# Design review: a nanobody against a Muribaculaceae C_GCAxxG_C_C family protein

Target, a C_GCAxxG_C_C family protein from Muribaculaceae: MENMKYTLDQRVERARQLRAQGYNCAQCLLLSFDDIIEGDSRLLADISHGFGSGLGASGEICGAVTGSAMVLGLVHKDLPRPELYRHVREAVTAFDNLEGYTDCRDLKKEGGKPCIDLITDAVALLHNRLSAQDA

Starting nanobody, numbered sequentially along the chain: QVQLVQSGGGLVQAGGSLRLSCAASVRISDFVLAGWYRQAPGKQRELVADIYHNGRTYYADSGKGRFTISRDNAKNTVYLQMNRLKPEDTAVYYCHAFSLSKGGSNAWGQGTQVTVSS

Co-folded model of the target and the binder:
């Protein structure tokens, strides 16, 4: 795994900048980790595009969660499936524990956070987990 | 700067119990999560348990069923109760707290040695 080049503050700011450019939740999450993931950025943006608004606006799993899974799949591409799935489950559980829900329809209920805050929360959770494990 | 001060730990025989404590210099409820990592010699630091602002918990498989995380907001303290300890639990345990305010911040305790003799 490559060393992370962004600090937490820098990564959060990058996610905000991506959002301001019109990228969706999944794209923002995935591309904000472009310092440690491999791949053509246009392809990565295109692949993640359909995951926005809970899978093409269906209100299903939040793009910040699926974007996290995409980052983990790329960062841990050489791990055995059970190990990769453990990392993904930990990321899903962390988001669920923090936000109370994983589905876009539930997260957007009255009183819920705007999508940008869900994105930056997920970015921070994932950054923190990867950073803590690089001891 | 937020400070986390750990207490507890030490040497215990296999099968024994220990309670780790982590007192924060700010309100523990200001963190979105708090918990423990551990690091055995030559190994990566691994998550042991977390407790979230809403009271939800997470336990890594290594301690599930044996370890219990809790918090006391009045004492500004997070606890890890470790029961039925095994030699494999020998590690330095680090208290950790994470806040999303002010661009996100981590706080780490100083570390405490837990040694489980067979």
């Amino acid at each position: 795994m490559e060393n992370m080049k962004y600090t937490l503050d820098q990564r959060v700011e990058r996610a905000r900048q991506l959002r301001a450019q019109g990228y969706n939740c999944a794209q923002c999450l995935l591309l904000s980790f472009d310092d440690i993931i491999e791949g053509d950025s246009r392809l990565l943006a295109d692949i993640s595009h359909g995951f926005g608004s809970g899978l093409g606006a269906s209100g299903e799993i939040c793009g910040a969660v699926t974007g996290s899974a995409m980052v983990l799949g790329l960062v841990h591409k050489d791990l055995p499936r059970p190990e990769l799935y453990r990392h993904v489950r930990e990321a899903v559980t962390a988001f669920d524990n923090l936000e109370g829900y994983t589905d876009c329809r539930d997260l957007k209920k009255e009183g819920g956070k705007p999508c940008i805050d869900l994105i930056t929360d997920a970015v921070a959770l994932l950054h923190n987990r990867l950073s803590a494990q690089d001891a | 700067q937020v400070q986390l001060v750990q207490s507890g730990g030490g040497l215990v025989q296999a099968g024994g119990s220990l309670r780790l404590s982590c007192a924060a210099s700010v309100r523990i409820s200001d963190f979105v999560l708090a918990g423990w990592y551990r690091q055995a010699p030559g190994k990566q630091r691994e998550l042991v348990a977390d407790i979230y602002h809403n009271g939800r918990t997470y336990y890594a498989d290594s301690g599930k069923g044996r370890f219990t995380i809790s918090r006391d907001n009045a004492k500004n303290t997070v606890y890890l109760q470790m029961n039925r300890l095994k030699p494999e639990d020998t590690a330095v345990y680090y208290c950790h707290a994470f806040s999303l305010s002010k661009g996100g911040s981590n706080a780490w305790g100083q570390g405490t040695q837990v040694t489980v003799s067979s």

All structures and binding outcomes here are computed, not measured.

## Step 1: Tyr52Trp

The binder's Tyr52, in CDR2, rests against target Ala94, Asn97 and Leu98. The predicted verdict on Tyr52Trp is neutral. Tryptophan keeps those contacts and reaches target Leu125, while binder His53 loses a backbone hydrogen bond. The patch seems to accept a larger ring without rewarding it.

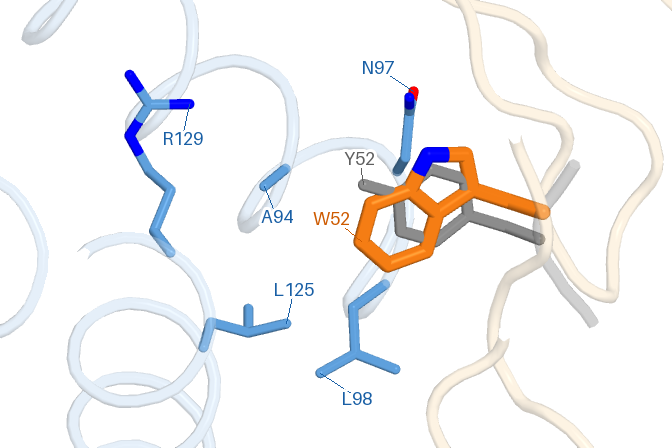
Tyr52Trp near target Ala94, Asn97, Leu98 and Leu125, with the old side chain gray, the new one orange and target residues blue. Throughout, dashed lines are the polar contacts of just the one model drawn; the text goes by what most predictions agree on, which may be fewer bonds.

## Step 2: His53Leu/Leu100Phe

Binder His53 hydrogen-bonds to the backbone of target Leu98, and Leu100, in CDR3, grazes target Leu98, Asp121 and Ala124. The variant loses predicted affinity. Leu53 finds no stable partner, while Phe100 lies against target Leu98 and Asp121. A greasy ring may suit that acid poorly, but neither edit is isolated.

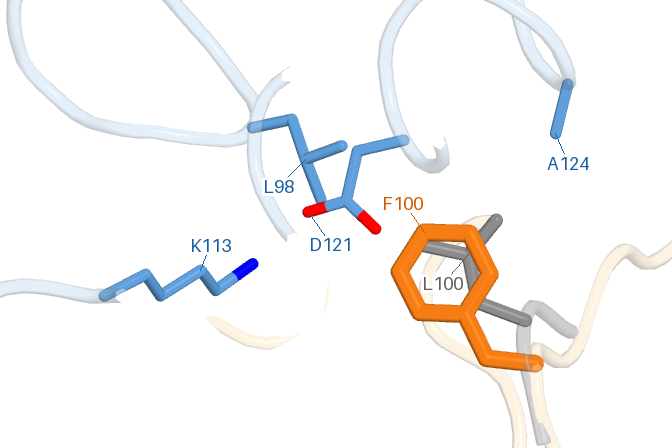
Leu100Phe with target Leu98, Lys113, Asp121 and Ala124.

## Step 3: Asn106Tyr

Binder Asn106, in CDR3, hydrogen-bonds to target Asn128. With Asn106Tyr, predicted affinity stays level with the parent sequence. Tyrosine bonds to target Ser131 instead, plausibly an even exchange.

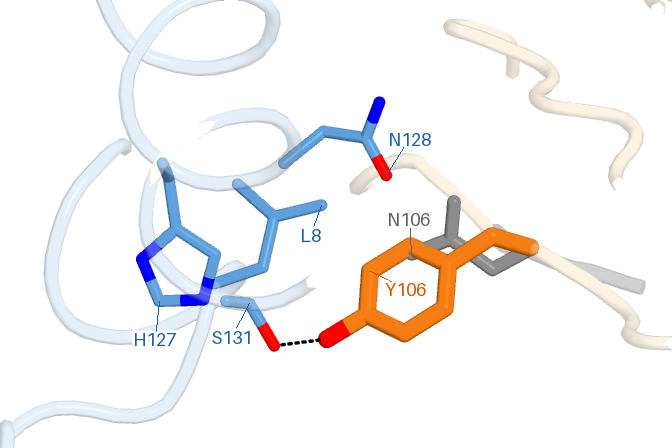
Asn106Tyr with target Leu8, His127, Asn128 and Ser131.

## Step 4: Asn106Leu

Asn106Leu puts a nonpolar side chain in place of the same partner of target Asn128. The computed verdict is neutral. Leucine sits against Asn128, which loses its hydrogen bonds to both binder positions 96 and 106. Packing apparently compensates.

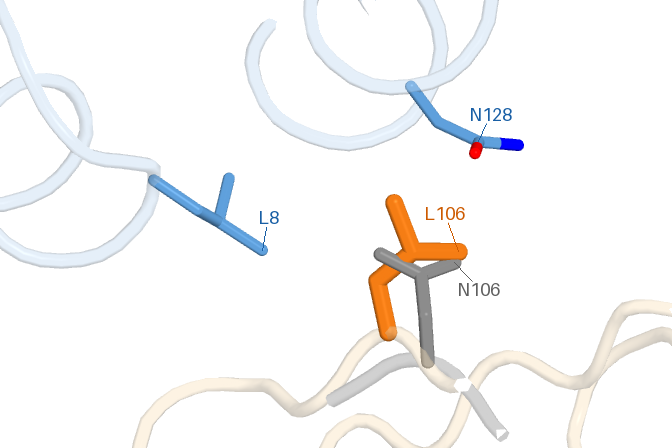
Asn106Leu beside target Leu8 and Asn128.

## Step 5: Tyr52Phe/His53Glu

These edits alter the binder's ring over target Ala94, Asn97 and Leu98, and its histidine bonded to that leucine's backbone. The variant keeps its predicted affinity. Phe52 preserves the ring's contacts, Glu53 makes no lasting ones, and binder Tyr37 gains a hydrogen bond to target Arg129. Both the hydroxyl at 52 and the histidine's bond look dispensable.

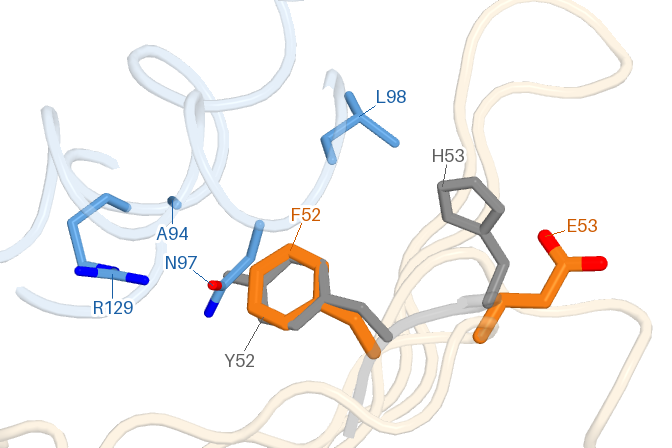
Tyr52Phe/His53Glu with target Ala94, Asn97, Leu98 and Arg129.

## Step 6: Tyr52Phe/Arg56Tyr

Tyr52Phe returns alongside an edit to binder Arg56, in CDR2. The arginine forms a salt bridge with target Asp96, hydrogen-bonds to the backbones of Asp96 and Gly100, and leans on Asn97. Predicted affinity falls sharply. No reliable complex emerges, so there are no new contacts to read. Since Phe52 is tolerated in step 5, suspicion falls on Arg56Tyr.

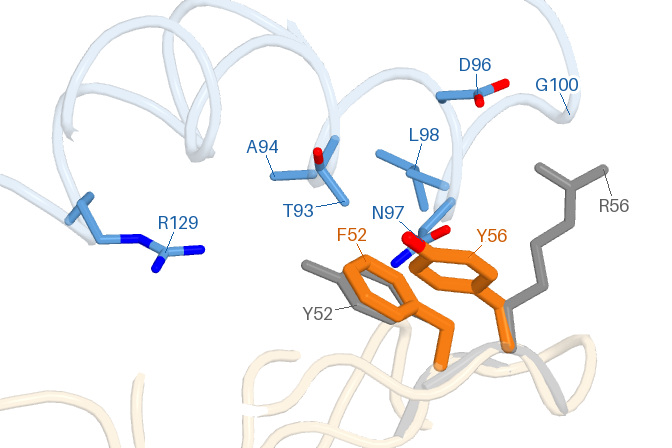
Tyr52Phe/Arg56Tyr overlaid on the parent sequence's pose, near target Asp96, Asn97, Leu98 and Gly100.

## Step 7: Val32Trp

Binder Val32, in CDR1, touches target Leu98. The verdict on Val32Trp is a large predicted loss. The binder cannot be placed with confidence, perhaps because tryptophan is too bulky for the space valine fills.

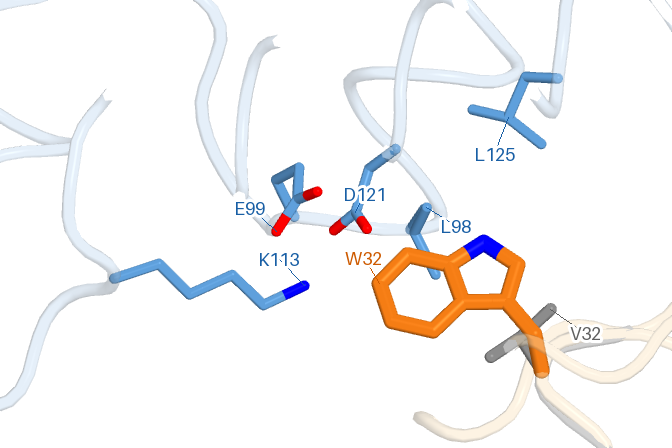
Val32Trp overlaid on the parent sequence's pose, with target Leu98, Glu99, Lys113, Asp121 and Leu125.

## Step 8: Arg56Gln

Arg56Gln changes only the binder arginine that engages target Asp96, Asn97 and Gly100. The variant loses much of its predicted affinity and has no dependable binding mode. Glutamine is polar but shorter and uncharged, so together with step 6 this suggests the site needs arginine's reach, charge or hydrogen-bond donors.

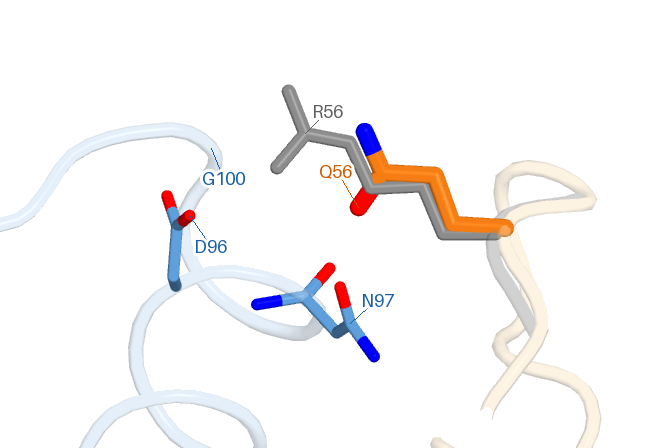
Arg56Gln overlaid on the parent sequence's pose, with target Asp96, Asn97 and Gly100.

## Step 9: Tyr52Leu/Gly103Ala

Binder Tyr52 covers target Ala94, Asn97 and Leu98, while Gly103, in CDR3, only brushes target Leu8 and Asp9. Predicted affinity drops far below the parent sequence's, and the docking becomes uncertain. Leucine may cover the patch less well than a ring, or alanine may restrict the loop.

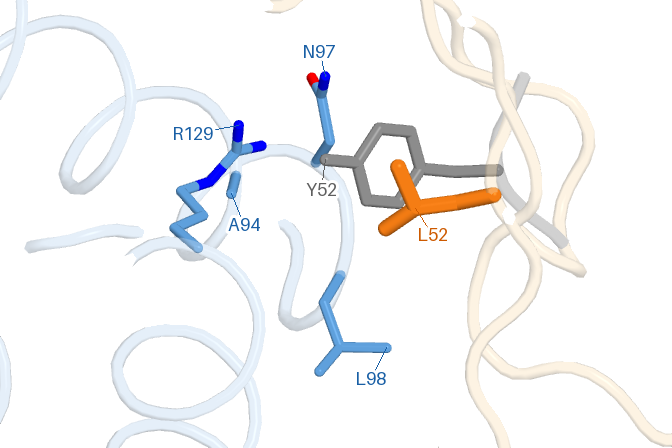
Tyr52Leu with target Ala94, Asn97, Leu98 and Arg129.

## Step 10: Tyr52Leu/Phe98Leu

Tyr52Leu is now paired with an edit to binder Phe98, in CDR3, which contacts target Leu8, Ala124 and Asn128. The computed verdict is a large loss, again without a trustworthy structure. Leu52 is common to this step and the previous one, which points to a need for an aromatic there, though it is never tested alone.

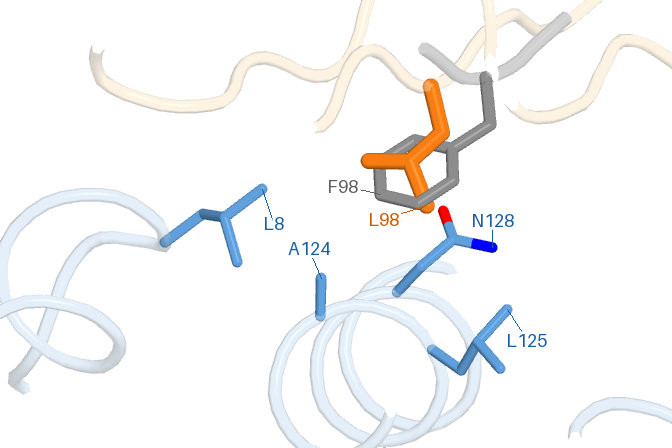
Phe98Leu with target Leu8, Ala124, Leu125 and Asn128.

## Step 11: Phe98Ile

Phe98Ile alone replaces the binder ring facing target Leu8, Ala124 and Asn128. The variant gains predicted affinity and becomes the parent sequence. Isoleucine gives up target Leu8 and meets Ala124, Leu125 and Asn128, while binder Leu33 and Leu100 settle against Leu125 and Ala124 respectively. The compact, branched side chain probably lets this helix sit closer.

Binder Arg56 also shifts to bond with the backbone of target Asn97 and loses its salt bridge, so that bridge alone is unlikely to explain its importance.

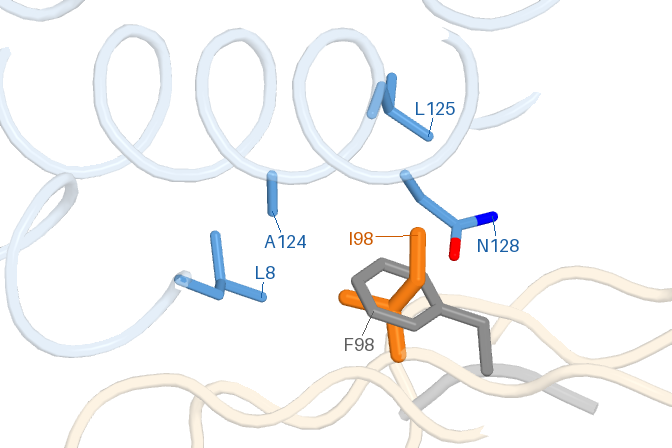
Phe98Ile with target Leu8, Ala124, Leu125 and Asn128.

## Step 12: Gly104Glu

Binder Gly104, in CDR3, hydrogen-bonds through its backbone to target Asp9. With Gly104Glu, predicted affinity falls steeply. Glutamate touches target Leu8 and Val12 and forms a salt bridge with Arg16, but binder Asn106 loses its bond to target Asn128, and contacts from binder Arg56 and Leu100 slip. A charge against hydrophobic residues, with acids nearby, may cost more than the bridge returns.

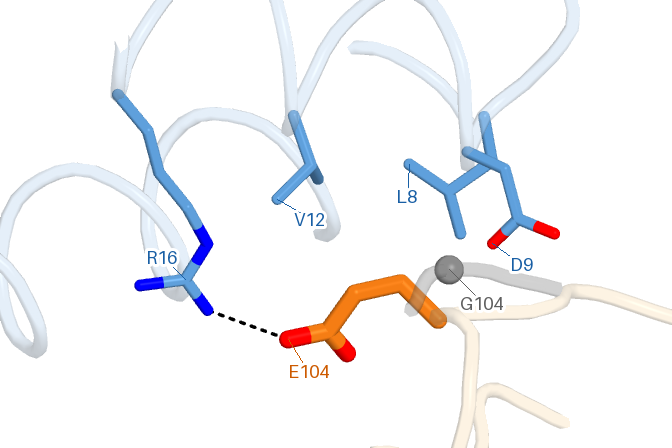
Gly104Glu with target Leu8, Asp9, Val12 and Arg16.

## Step 13: Asn106Leu

In the current parent sequence, Asn106 touches target Leu8 and hydrogen-bonds to Asn128 and Ser131. The predicted verdict on Asn106Leu is neutral. Leucine nestles against target Leu8 and Asn128, so nonpolar contact again seems to stand in for hydrogen bonds.

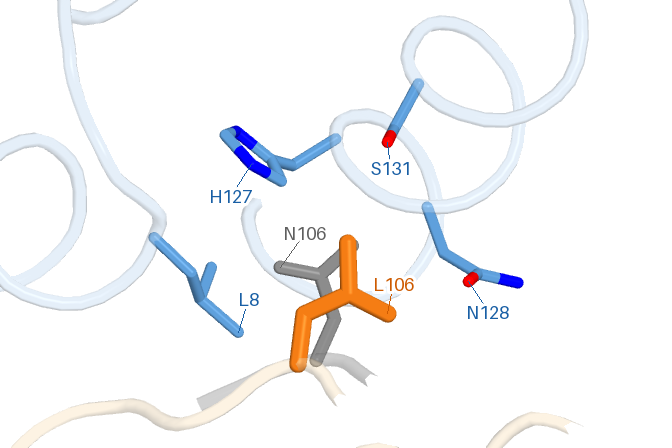
Asn106Leu with target Leu8, His127, Asn128 and Ser131.

## Step 14: Gly104Tyr

Gly104Tyr adds a ring to the binder residue whose backbone bonds to target Asp9. The variant gains predicted affinity and is carried forward. Tyrosine gives up the Asp9 bonds, spans target Leu8, Val12, Thr120, Asp121 and Ala124, and hydrogen-bonds to Thr120 and Asp121. It appears to fill a groove between helices, with a nonpolar ring for the hydrophobic part and a hydroxyl for the polar end.

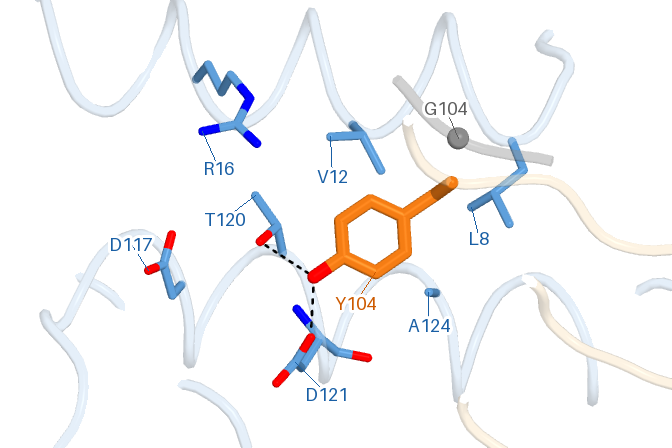
Gly104Tyr among target Leu8, Val12, Thr120, Asp121 and Ala124.

## Step 15: Thr57Asp/Tyr104Val

Binder Thr57, in CDR2, skims target Asn97, and Tyr104 reaches from target Leu8 and Val12 across to Thr120 and Asp121. Predicted affinity falls far below the parent sequence's. Asp57 stays marginal, while Val104 keeps only target Leu8 and regains a backbone bond to Asp9. Emptying the groove is the likelier cause, although the added acid may contribute.

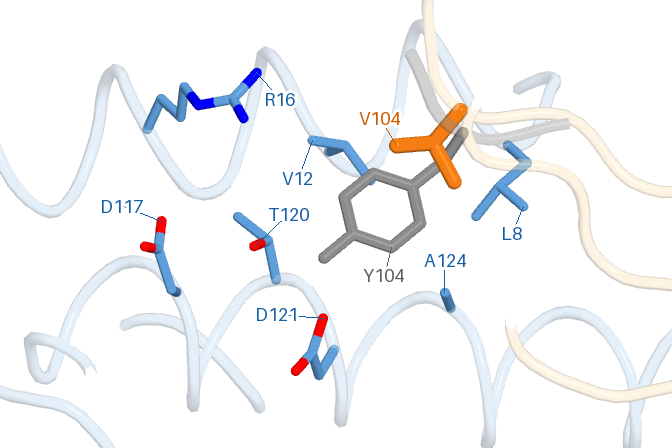
Tyr104Val with target Leu8, Val12, Thr120, Asp121 and Ala124.

## Step 16: Asn106Asp

Binder Asn106 lies against target Leu8 and hydrogen-bonds to Asn128 and Ser131. The verdict on Asn106Asp is a large predicted loss. Aspartate hardly reaches Asn128, binder His96 loses its bond there, and binder Ile98 leaves target Ala124, although some CDR2 bonds return. Because leucine and tyrosine are tolerated in earlier steps, the negative charge is the probable problem.

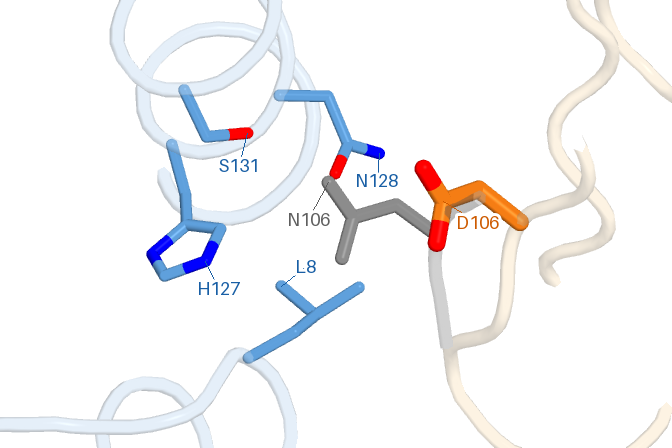
Asn106Asp with target Leu8, His127, Asn128 and Ser131.

## Step 17: Val32Ile/Leu100Lys

Binder Val32 touches target Leu98, while binder Leu100 now has no consistent partner. The variant gains predicted affinity and becomes the parent sequence. Ile32 keeps the contact with target Leu98, and Lys100 forms a salt bridge with target Asp121 despite lying near the positive Lys113. Either the bridge or a snugger fit at 32 could account for the gain.

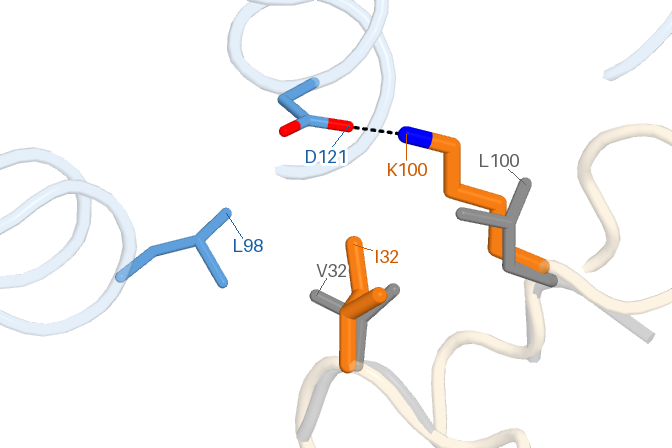
Val32Ile/Leu100Lys with target Leu98 and Asp121.

## Step 18: Ser105Arg

Binder Ser105, in CDR3, makes only glancing contact with target Leu8. With Ser105Arg, predicted affinity stays level, and the edit is not kept. Arginine remains just as peripheral, which suggests the position contributes little.

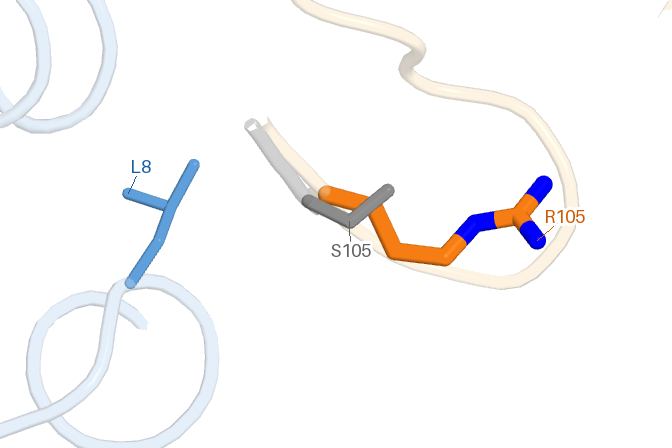
Ser105Arg beside target Leu8.

## The final design

The best design is the step 17 variant, carrying Val32Ile/Phe98Ile/Leu100Lys/Gly104Tyr. Its predicted binding is far better than the starting nanobody's, and its interface is modelled with confidence.

Final sequence: QVQLVQSGGGLVQAGGSLRLSCAASVRISDFILAGWYRQAPGKQRELVADIYHNGRTYYADSGKGRFTISRDNAKNTVYLQMNRLKPEDTAVYYCHAISKSKGYSNAWGQGTQVTVSS

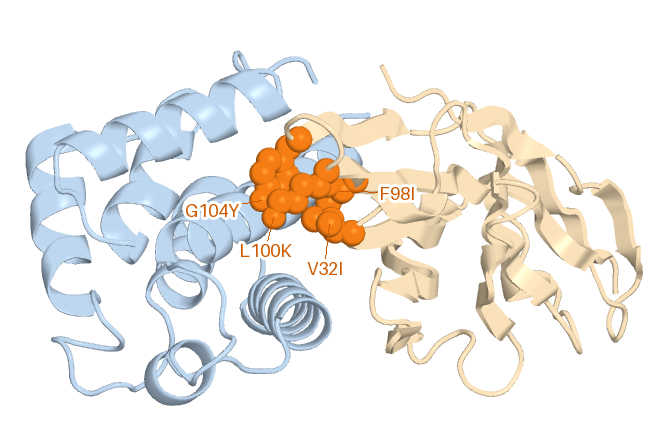
The final complex, with the target pale blue, the binder pale orange and side chains that differ from the start as orange spheres.

## What this target wants

The predictions favor a CDR3 fitted closely to the target's helices. The clearest gains come from binder Ile98, compact and branched against target Ala124, Leu125 and Asn128, and from binder Tyr104, which covers target Leu8 and Val12 while bonding to Thr120 and Asp121. Lysine at binder 100, facing target Asp121, and isoleucine at binder 32, against target Leu98, are favored as a pair.

In CDR2, the predictions favor an aromatic at 52 over target Ala94, Asn97 and Leu98, and arginine at 56 beside target Asn97. Binder 53 and 105 look less demanding, and 106 accepts several uncharged side chains near target Asn128.

The edits to avoid on this evidence are glutamate at binder 104, aspartate at 106, tryptophan at 32, replacement of Arg56, and probably loss of the ring at 52 or 104.